The binder covers a mixed surface on a protein adenylyltransferase from Euryarchaeota: a helix bearing acidic and hydrophobic side chains, a neighbouring strand, and a patch rich in aromatic rings. The binder is an antibody Fv, and each chain is numbered sequentially. All complexes here are models, and all binding outcomes are predicted from them rather than measured.

Target sequence: MIQKTQALKPKSSNNKKQIAIDFANSLNNLEIEKIILFGSVARGEDNEDSDIDILIVTFNIGDDLKIEDEIYGKTFDILLKTGEYLSVKMIDSEHYKQYINFSFYKNIEKDGILIG

Starting binder: VH: EVQLVESGGGLVQPGGSLRLSCAASGFTVSSSNMNWVRQAPGKGLEWVGEIRNLLRGSTTHYAESVKGRFTISRDDSKNSLYLQMNSLKTEDTAVYYCARGRDELGVPREGSPDRYPWGQGTTVTVSS VL: DIVMTQTPLSLSVTPGQPASISCKSSQSLLDEFVPIYLNWVLQKPGQSPQRLIYEAKYRASGVPDRFSGSGSGTDFTLKISRVEAEDVGVYYCMQDYDGYTFGQGTKLEIK

Computed backbone of the complex, before any changes:
């Protein structure tokens, strides 16, 4: 079950979670269905060297190159400013539903946090 | 639309040097992994090397056959990719293509325009 | 390095008949995210290579529906339901998971 942002564990993941939330909020002007934090940061199991794993689910249309270019620019800025690497993946809503039984997506449904 | 245009090919003697260029439009070259691929006369396609995107540190990787002799670089201000070829051998004779590499952000679409086209190629002939 | 093995290396097909090309990779081209890093490329005589199929099954723009791709993991197939004269050329499977690696090519001829 994907959970909207909430405190899961204290420790280093709080800073990384806030970075992820700020990233997601910076994309509010784009045609995006939902943005999900997953992986070790979502589980509260991250360390200083962990990536911030994010899945962006788009509607099944739009200017993919435009969305990708915006994401690249923001993740690069975050890397420069904070030293944190956002590992961003993008999939459209139709393929997300199609792949829901694949282990990657089952784990996102289990441990992912909706952040946008 | 995404386009790639190679240039700089020509005739060169063994041991010589040549620099190939690839001008990109329709995307930011530093945001993609970029590749060089070649095809010797009558032969199949052979990967030459890559330069990874800026977020991946712009690291370069080469096929064993060219390692130490070829260098891939990128000029972000000109949105261009380069292949510096030194110590050329006759077996380096080929048509050279640049190609945009796939990244993690691609979204598959049936019938979508090709987002990862190849250029038209530039011919390098290494002959004494 | 990822090795791509293509069979057959040559096909001679009567027009209107089907054709099938197999491609095997030395490791899975499916990452945890589920994109499939397998492409089919056609090089017609005297031309530059052009992409027919990306991500194992999606046709590039302008590719007729008689071309279809299938497979996942390490085993992939390109099918042509009815071969036409303009289909002649060399077909390559190509992985784009880590750099590029190509199969040996399958030369398609009309008999």
């Amino acid at each position: 079950m994907i959970q909207k942002t909430q405190a899961l564990k204290p420790k280093s993941s709080n800073n990384k979670k806030q970075i992820a939330i700020d990233f997601a909020n910076s994309l509010n002007n784009l045609e995006i269905e939902k943005i999900i934090l997953f992986g070790s940061v979502a589980r509260g199991e991250d360390n200083e060297d962990s990536d911030i794993d994010i899945l962006i689910v788009t509607f099944n249309i739009g200017d993919d190159l435009k969305i990708e270019d915006e994401i690249y620019g923001k993740t690069f800025d975050i890397l420069l400013k904070t030293g944190e690497y956002l590992s961003v993946k993008m999939i459209d809503s139709e393929h997300y539903k199609q792949y829901i039984n694949f282990s990657f997506y089952k784990n996102i449904e289990k441990d992912g946090i909706l952040i946008g | 639309e995404v386009q790639l245009v190679e240039s700089g090919g020509g005739l060169v003697q063994p041991g010589g040097s040549l620099r190939l260029s690839c001008a990109a439009s329709g995307f930011t070259v530093s945001s993609s992994n970029m590749n060089w691929v070649r095809q010797a006369p009558g032969k199949g396609l052979e990967w030459v090397g890559e330069i990874r995107n800026l977020l991946r540190g712009s690291t370069t990787h080469y096929a064993e056959s060219v390692k130490g002799r070829f260098t891939i670089s990128r000029d972000d201000s000109k949105n261009s990719l380069y292949l510096q070829m030194n110590s050329l051998k006759t077996e380096d004779t080929a048509v050279y293509y640049c190609a945009r590499g796939r990244d993690e952000l691609g979204v598959p679409r049936e019938g979508s325009p090709d987002r990862y086209p190849w250029g038209q190629g530039t011919t390098v002939t290494v002959s004494s | 390095d990822i090795v791509m093995t293509q069979t057959p290396l040559s096909l001679s097909v009567t027009p209107g008949q089907p054709a099938s090309i197999s491609c095997k990779s030395s490791q899975s081209l499916l990452d945890e995210f589920v994109p499939i890093y397998l492409n089919w490329v056609l090089q017609k005589p005297g031309q530059s290579p052009q992409r027919l199929i990306y991500e194992a099954k999606y046709r590039a723009s302008g590719v007729p529906d008689r071309f279809s791709g299938s497979g996942s993991g390490t085993d992939f197939t390109l099918k042509i339901s009815r071969v036409e004269a303009e289909d002649v050329g060399v077909y390559y499977c190509m992985q784009d998971y880590d750099g590029y690696t190509f199969g040996q090519g399958t030369k398609l001829e009309i008999k």

Initially, heavy-chain CDR-H1 and CDR-H2 lie against target Y72, T75 and F76, while CDR-H3 reaches target D64, E68, V88 and K89. Light-chain F33 sits among target L55, K89, I91 and F104. Each step modifies the reference, meaning the best design so far.

## Step 1: CDR-H2, H3 and L1

Under heavy-chain L55Y and E104I with light-chain F33I, predicted affinity goes down. The substitutions enlarge a leucine lying on target Y72, T75 and F76, remove the charge paired with target K89, and take away the ring beside target F104. The variant cannot be placed reliably, so its contacts are unknown. The starting design remains the reference.

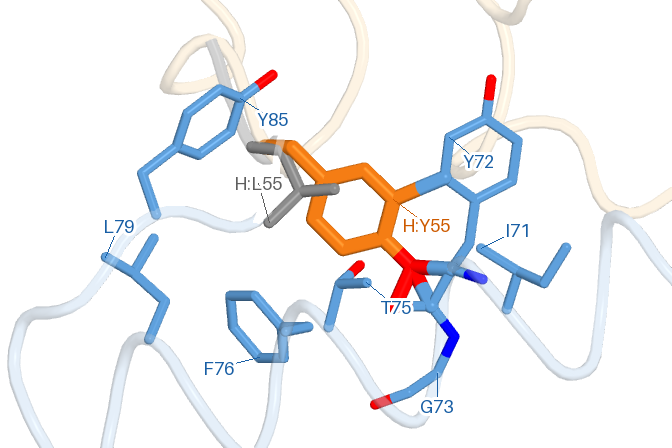
Heavy-chain L55Y, with the old side chain gray, the new one orange, and target residues including Y72, T75 and F76 blue. The close-ups each come from a single predicted structure, whose polar contacts are dashed; the description keeps to bonds found in a majority of the models.

## Step 2: CDR-H2 and H3

The binder with heavy-chain L54K and S112E should bind far more avidly than the reference. Lysine rests on target F76 as leucine did, plausibly through its hydrocarbon stem, while heavy-chain position 112 has no steady contact before or after. Elsewhere, heavy-chain L55 gains target L79, and heavy-chain L105 gains target K89. This added packing may help, but neither substitution can be credited alone. Both are carried forward.

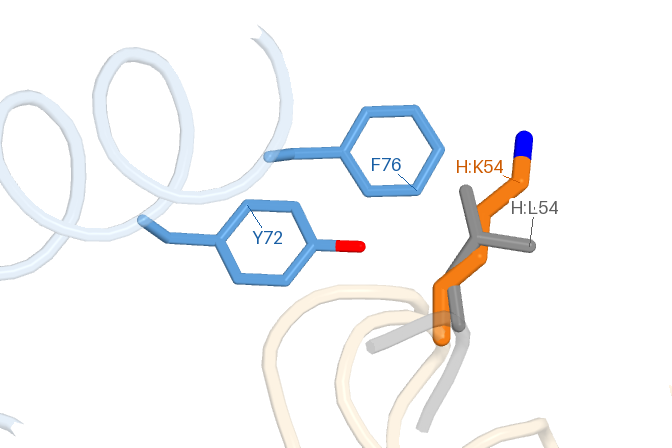
Heavy-chain L54K beside target Y72 and F76.

## Step 3: CDR-H2 and H3

The binder bearing heavy-chain L55H, E104P and Y116A is predicted to fall far short of the reference. Heavy-chain L55 lies against target T75, L79 and Y85, where histidine may be too polar. Heavy-chain E104 shares a backbone hydrogen bond with target M90, which proline could disturb, while heavy-chain Y116 only grazes target E68. No dependable model emerges to check these ideas.

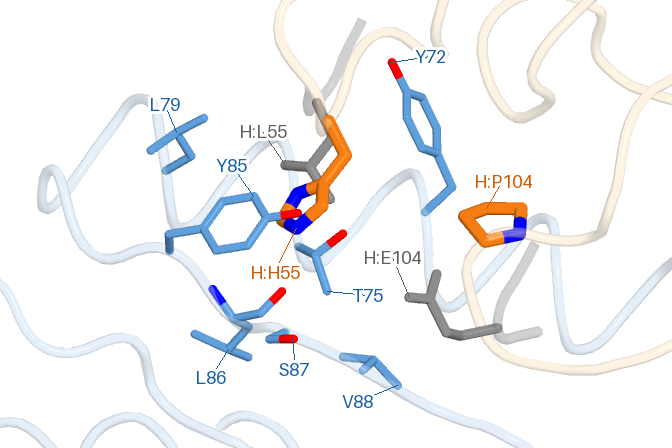
Heavy-chain L55H and E104P, overlaid on the earlier pose, near target T75, L79, Y85 and V88.

## Step 4: CDR-H2, H3 and L1

Under heavy-chain K54V and E104F with light-chain F33L, computed affinity drops sharply. The two heavy-chain residues originally touch target F76 and K89, respectively, and the light-chain ring meets target K89, F104 and Y105. Leucine lacks that flat aromatic face, one possible cause, though the new arrangement is uncertain.

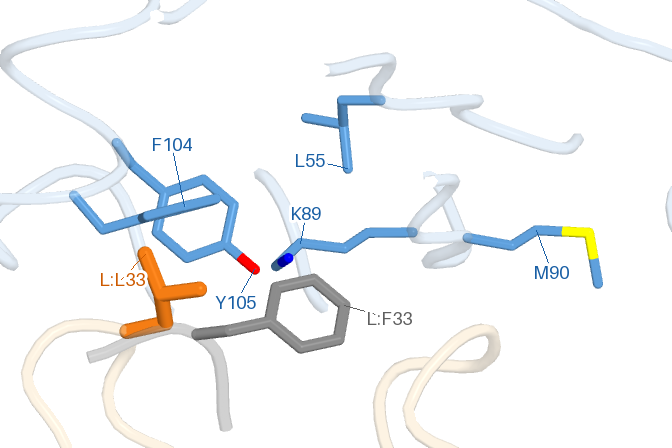
Light-chain F33L, overlaid on the earlier pose, near target K89, F104 and Y105.

## Step 5: CDR-H1, L1 and L2

The binder with heavy-chain G26D and light-chain F33Y and Y58T should bind far less avidly than the reference. Aspartate replaces a flexible glycine that brushes target L65. Light-chain F33Y keeps its ring, whereas light-chain Y58T shortens a side chain that hydrogen-bonds to target Q98. Without a trustworthy complex, these effects cannot be separated.

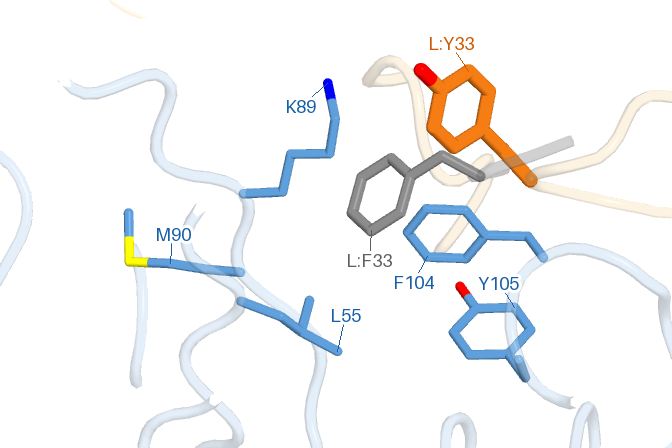
Light-chain F33Y among target K89, F104 and Y105.

## Step 6: CDR-H3

The binder bearing heavy-chain D103S and E110R is expected to underperform the reference. Neither original residue has a steady partner; now serine hydrogen-bonds to target E68 and arginine forms a salt bridge with target D64. However, heavy-chain L55 loses target T75 and L79, and heavy-chain R56 loses its hydrogen bond to target Y85. The losses in one loop seem to outweigh the polar gains in another.

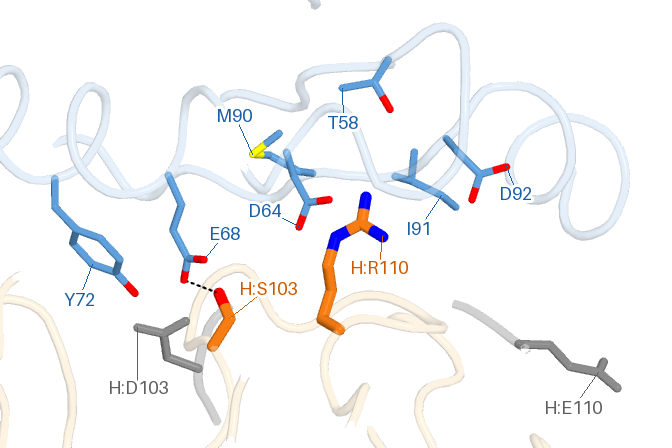
Heavy-chain E110R and D103S near target D64 and E68, with the old binder overlaid on the new pose.

## Step 7: CDR-H3

Under heavy-chain L105F and P108T, modelled affinity falls steeply. The leucine contacts target E68, I71, V88, K89 and M90; phenylalanine retains only target E68 and V88. Threonine loses proline's faint contact with target H95. Despite new packing on target I61 and F102, heavy-chain R115 leaves target L65, and heavy-chain D103 approaches the like-charged target E68. Either substitution could be reshaping the loop.

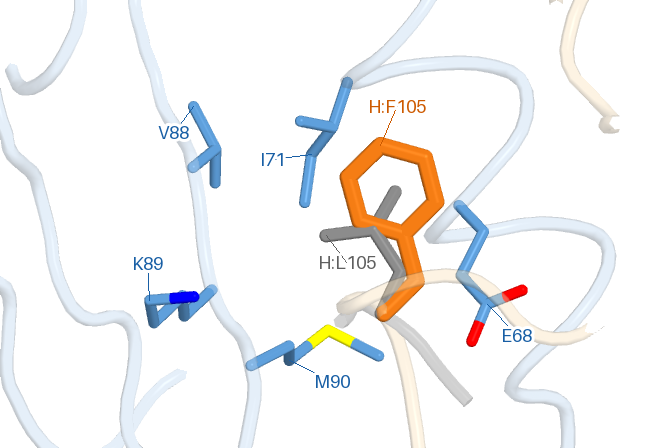
Heavy-chain L105F with target E68, I71, V88, K89 and M90.

## Step 8: CDR-H3 and L1

The binder with heavy-chain L105F and P108S and light-chain V34G should bind much less avidly than the reference. The valine has no lasting target contact to lose. Again the leucine between the target's helix and strand is enlarged while a nearby proline is removed, perhaps loosening the loop. The resulting contacts cannot be assigned.

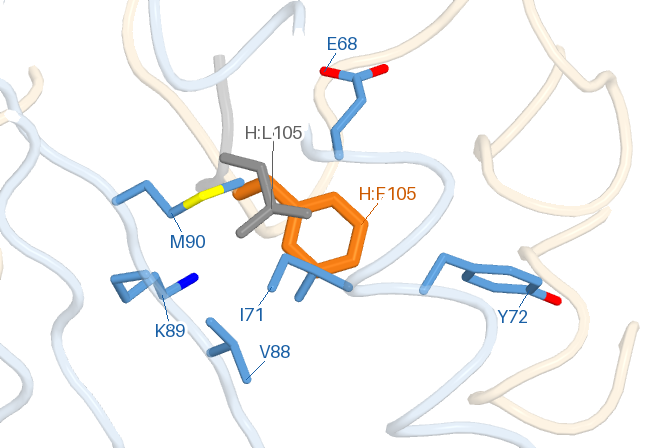
Heavy-chain L105F near target I71, Y72, V88 and M90.

## Step 9: CDR-H1 and L1

The binder bearing heavy-chain S31I and light-chain F33L is predicted to underperform the reference by a wide margin. The serine rests on target Y72, and the phenylalanine on target K89, F104 and Y105. The variant's placement is unresolved, but losing the ring is a feature shared with steps 1 and 4.

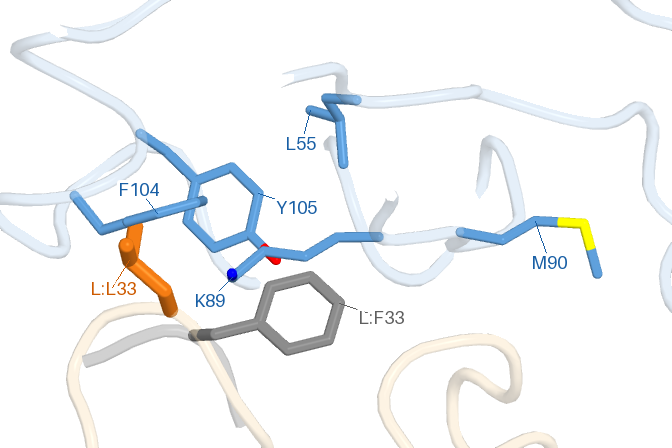
Light-chain F33L, overlaid on the earlier pose, beside target K89, F104 and Y105.

## Step 10: CDR-H3, L1 and L2

Under heavy-chain R115S with light-chain P35I and Y58N, predicted affinity goes far down. The arginine lies on target L65 and forms salt bridges with target D64 and E68, which a short, neutral serine cannot do. The proline's packing on target Y99 and F102 and the tyrosine's hydrogen bond to target Q98 are also at stake. No reliable structure shows what survives.

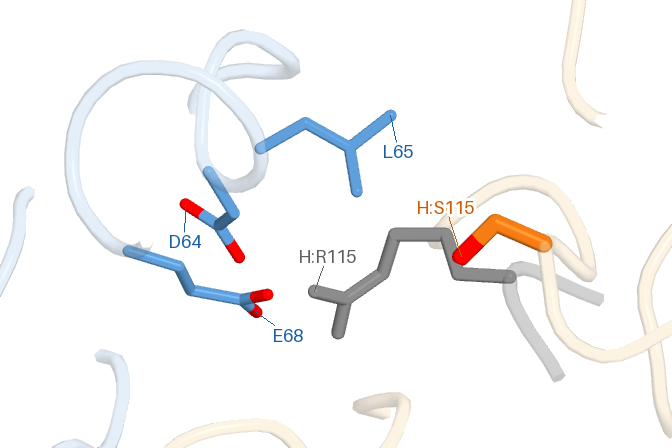
Heavy-chain R115S, overlaid on the earlier pose, near target D64, L65 and E68.

## Step 11: CDR-H1 and L2

The binder with heavy-chain S31M and light-chain E55Y should bind far less avidly than the reference. Methionine lengthens the side chain beside target Y72, and a bulky ring replaces the carboxylate that hydrogen-bonds to target Y99. Losing that bond may matter, but the model is too uncertain to say.

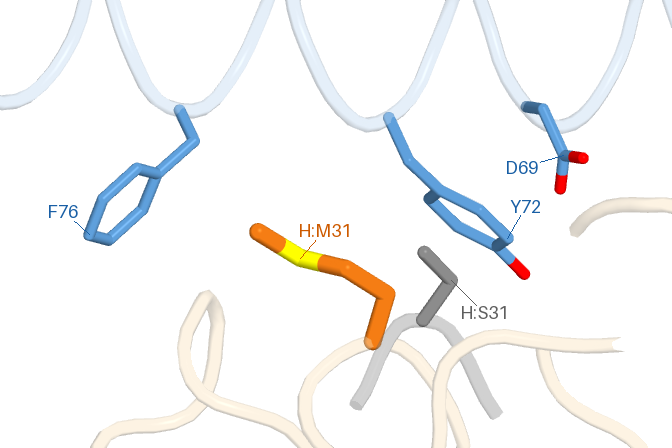
Heavy-chain S31M beside target D69, Y72 and F76.

## Step 12: CDR-H3 and L1

The binder bearing heavy-chain R109S and Y116M and light-chain F33M is expected to trail far behind the reference. The arginine pairs with target D64 and touches target D92 and H95, while the tyrosine merely skims target E68. Removing both a positive charge and the ring beside target F104 could explain the loss, although no clear binding geometry emerges.

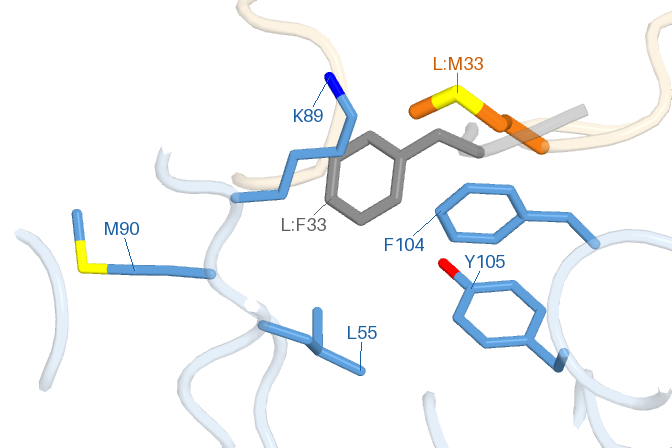
Light-chain F33M among target K89, F104 and Y105.

## Step 13: CDR-H2, H3 and L1

Under heavy-chain S58G and R115S with light-chain P35I, computed affinity drops greatly. Heavy-chain S58 has no stable target partner, and the variant's contacts are undetermined. The other two substitutions recur from step 10, suggesting a cost at target D64 and E68, at target Y99 and F102, or at both sites. The step 2 design is still the reference.

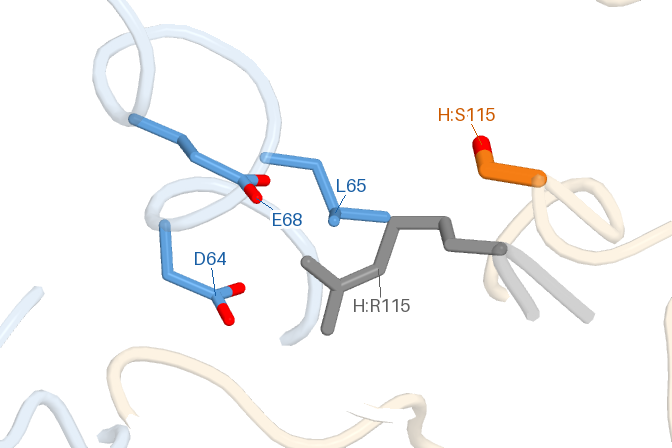
Heavy-chain R115S beside target D64, L65 and E68.

## Step 14: CDR-H3 and L1

The binder with heavy-chain D103S and D114R and light-chain P35I should bind more avidly than the reference. Neither aspartate has a steady contact. Serine gains a hydrogen bond to target E68, while arginine remains unpartnered. Isoleucine trades proline's packing on target Y99 and F102 for glancing contact with target I91 and H95.

The backbone bond to target M90 passes from heavy-chain E104 to heavy-chain L105, and both leave target K89. Heavy-chain P108 settles onto target I61 and D64. A less negative loop plausibly suits this acidic region. All three substitutions are carried forward, and the tolerance of light-chain P35I makes heavy-chain R115S the likelier culprit in steps 10 and 13.

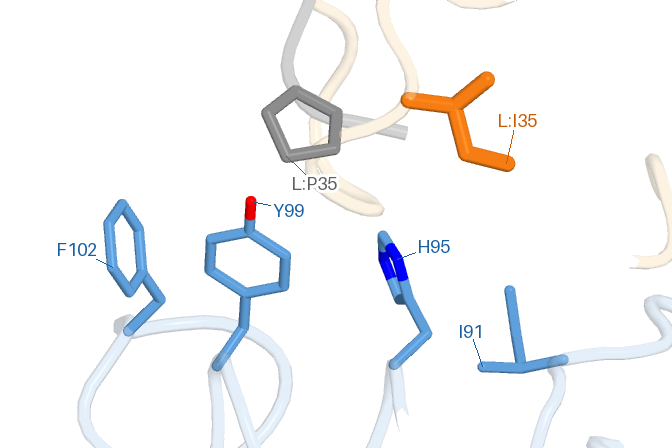
Light-chain P35I with target I91, H95, Y99 and F102.

## Step 15: CDR-H1 and H3

The binder bearing heavy-chain S31L and E110Y is predicted to perform about like the reference. Leucine touches target Y72 as serine does, while tyrosine gives up glutamate's contact with target N60. Heavy-chain V2 gains target L65, and heavy-chain T28 hydrogen-bonds to target D69. Meanwhile heavy-chain R56 loses target Y85, and heavy-chain P108 loses target I61 and D64. The changes appear to cancel, and neither substitution is kept.

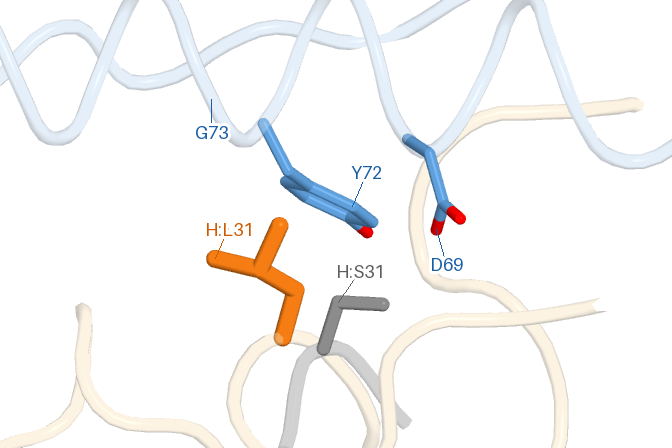
Heavy-chain S31L beside target D69, Y72 and G73.

## Step 16: CDR-H3 and L1

Under heavy-chain L105F with light-chain E32Q and F33Y, predicted affinity goes up. Heavy-chain F105 exchanges target E68 for target Y72 while keeping target I71, V88 and the backbone bond to M90. Light-chain Q32 turns a marginal contact with target F104 into packing. Light-chain Y33 preserves packing on target K89 and F104 and backbone hydrogen bonds to target H95 and Y105.

Heavy-chain R114 now pairs with target D63, and heavy-chain L55 and Y116 gain hydrogen bonds to target Y72 and E68, respectively, though heavy-chain P108 leaves target D64. All three substitutions are kept and share the credit. Both new rings also appear in rejected variants, so their value seems to depend on context.

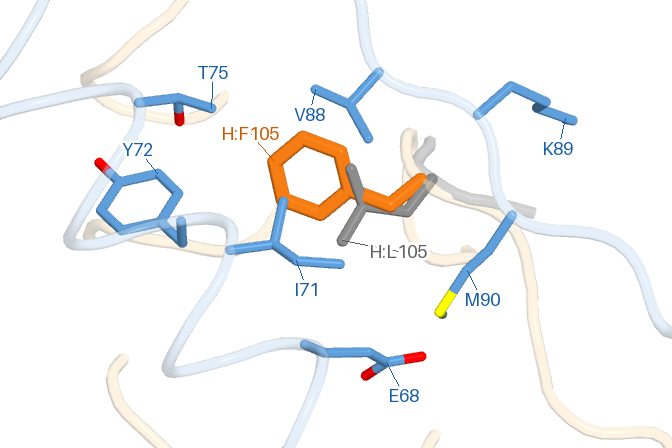
Heavy-chain L105F among target I71, Y72, V88 and M90.

## What the target wants

The step 16 design is the best overall and is predicted to bind far better than the start. It carries heavy-chain L54K, D103S, L105F, S112E and D114R, with light-chain E32Q, F33Y and P35I.

Final binder: VH: EVQLVESGGGLVQPGGSLRLSCAASGFTVSSSNMNWVRQAPGKGLEWVGEIRNKLRGSTTHYAESVKGRFTISRDDSKNSLYLQMNSLKTEDTAVYYCARGRSEFGVPREGEPRRYPWGQGTTVTVSS VL: DIVMTQTPLSLSVTPGQPASISCKSSQSLLDQYVIIYLNWVLQKPGQSPQRLIYEAKYRASGVPDRFSGSGSGTDFTLKISRVEAEDVGVYYCMQDYDGYTFGQGTKLEIK

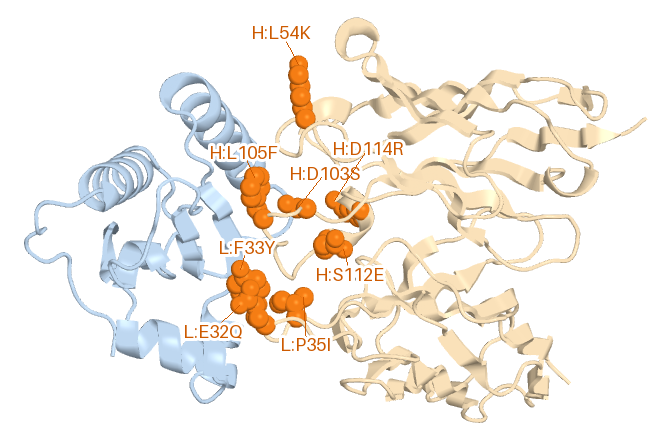
The whole final complex, with the target pale blue, the binder pale orange, and side chains that differ from the start as orange spheres.

Because substitutions always come in groups, these preferences are inferences. The predictions favor hydrophobic packing along the target helix, with heavy-chain L55 on target Y72, F76 and L79, and heavy-chain K54 alongside. Heavy-chain position 105 suits leucine or phenylalanine against target I71 and V88, with a backbone bond to target M90. Phenylalanine succeeds there only in a design that retains heavy-chain P108. Light-chain position 33 favors phenylalanine or tyrosine against target K89 and F104.

Near target D63, D64, E68 and E94, the predictions favor arginines at heavy-chain positions 109, 114 and 115 and a neutral serine at 103. They argue against removing these arginines or heavy-chain P108, putting a nonaromatic side chain at light-chain position 33, or gaining a salt bridge at the expense of packing on the helix.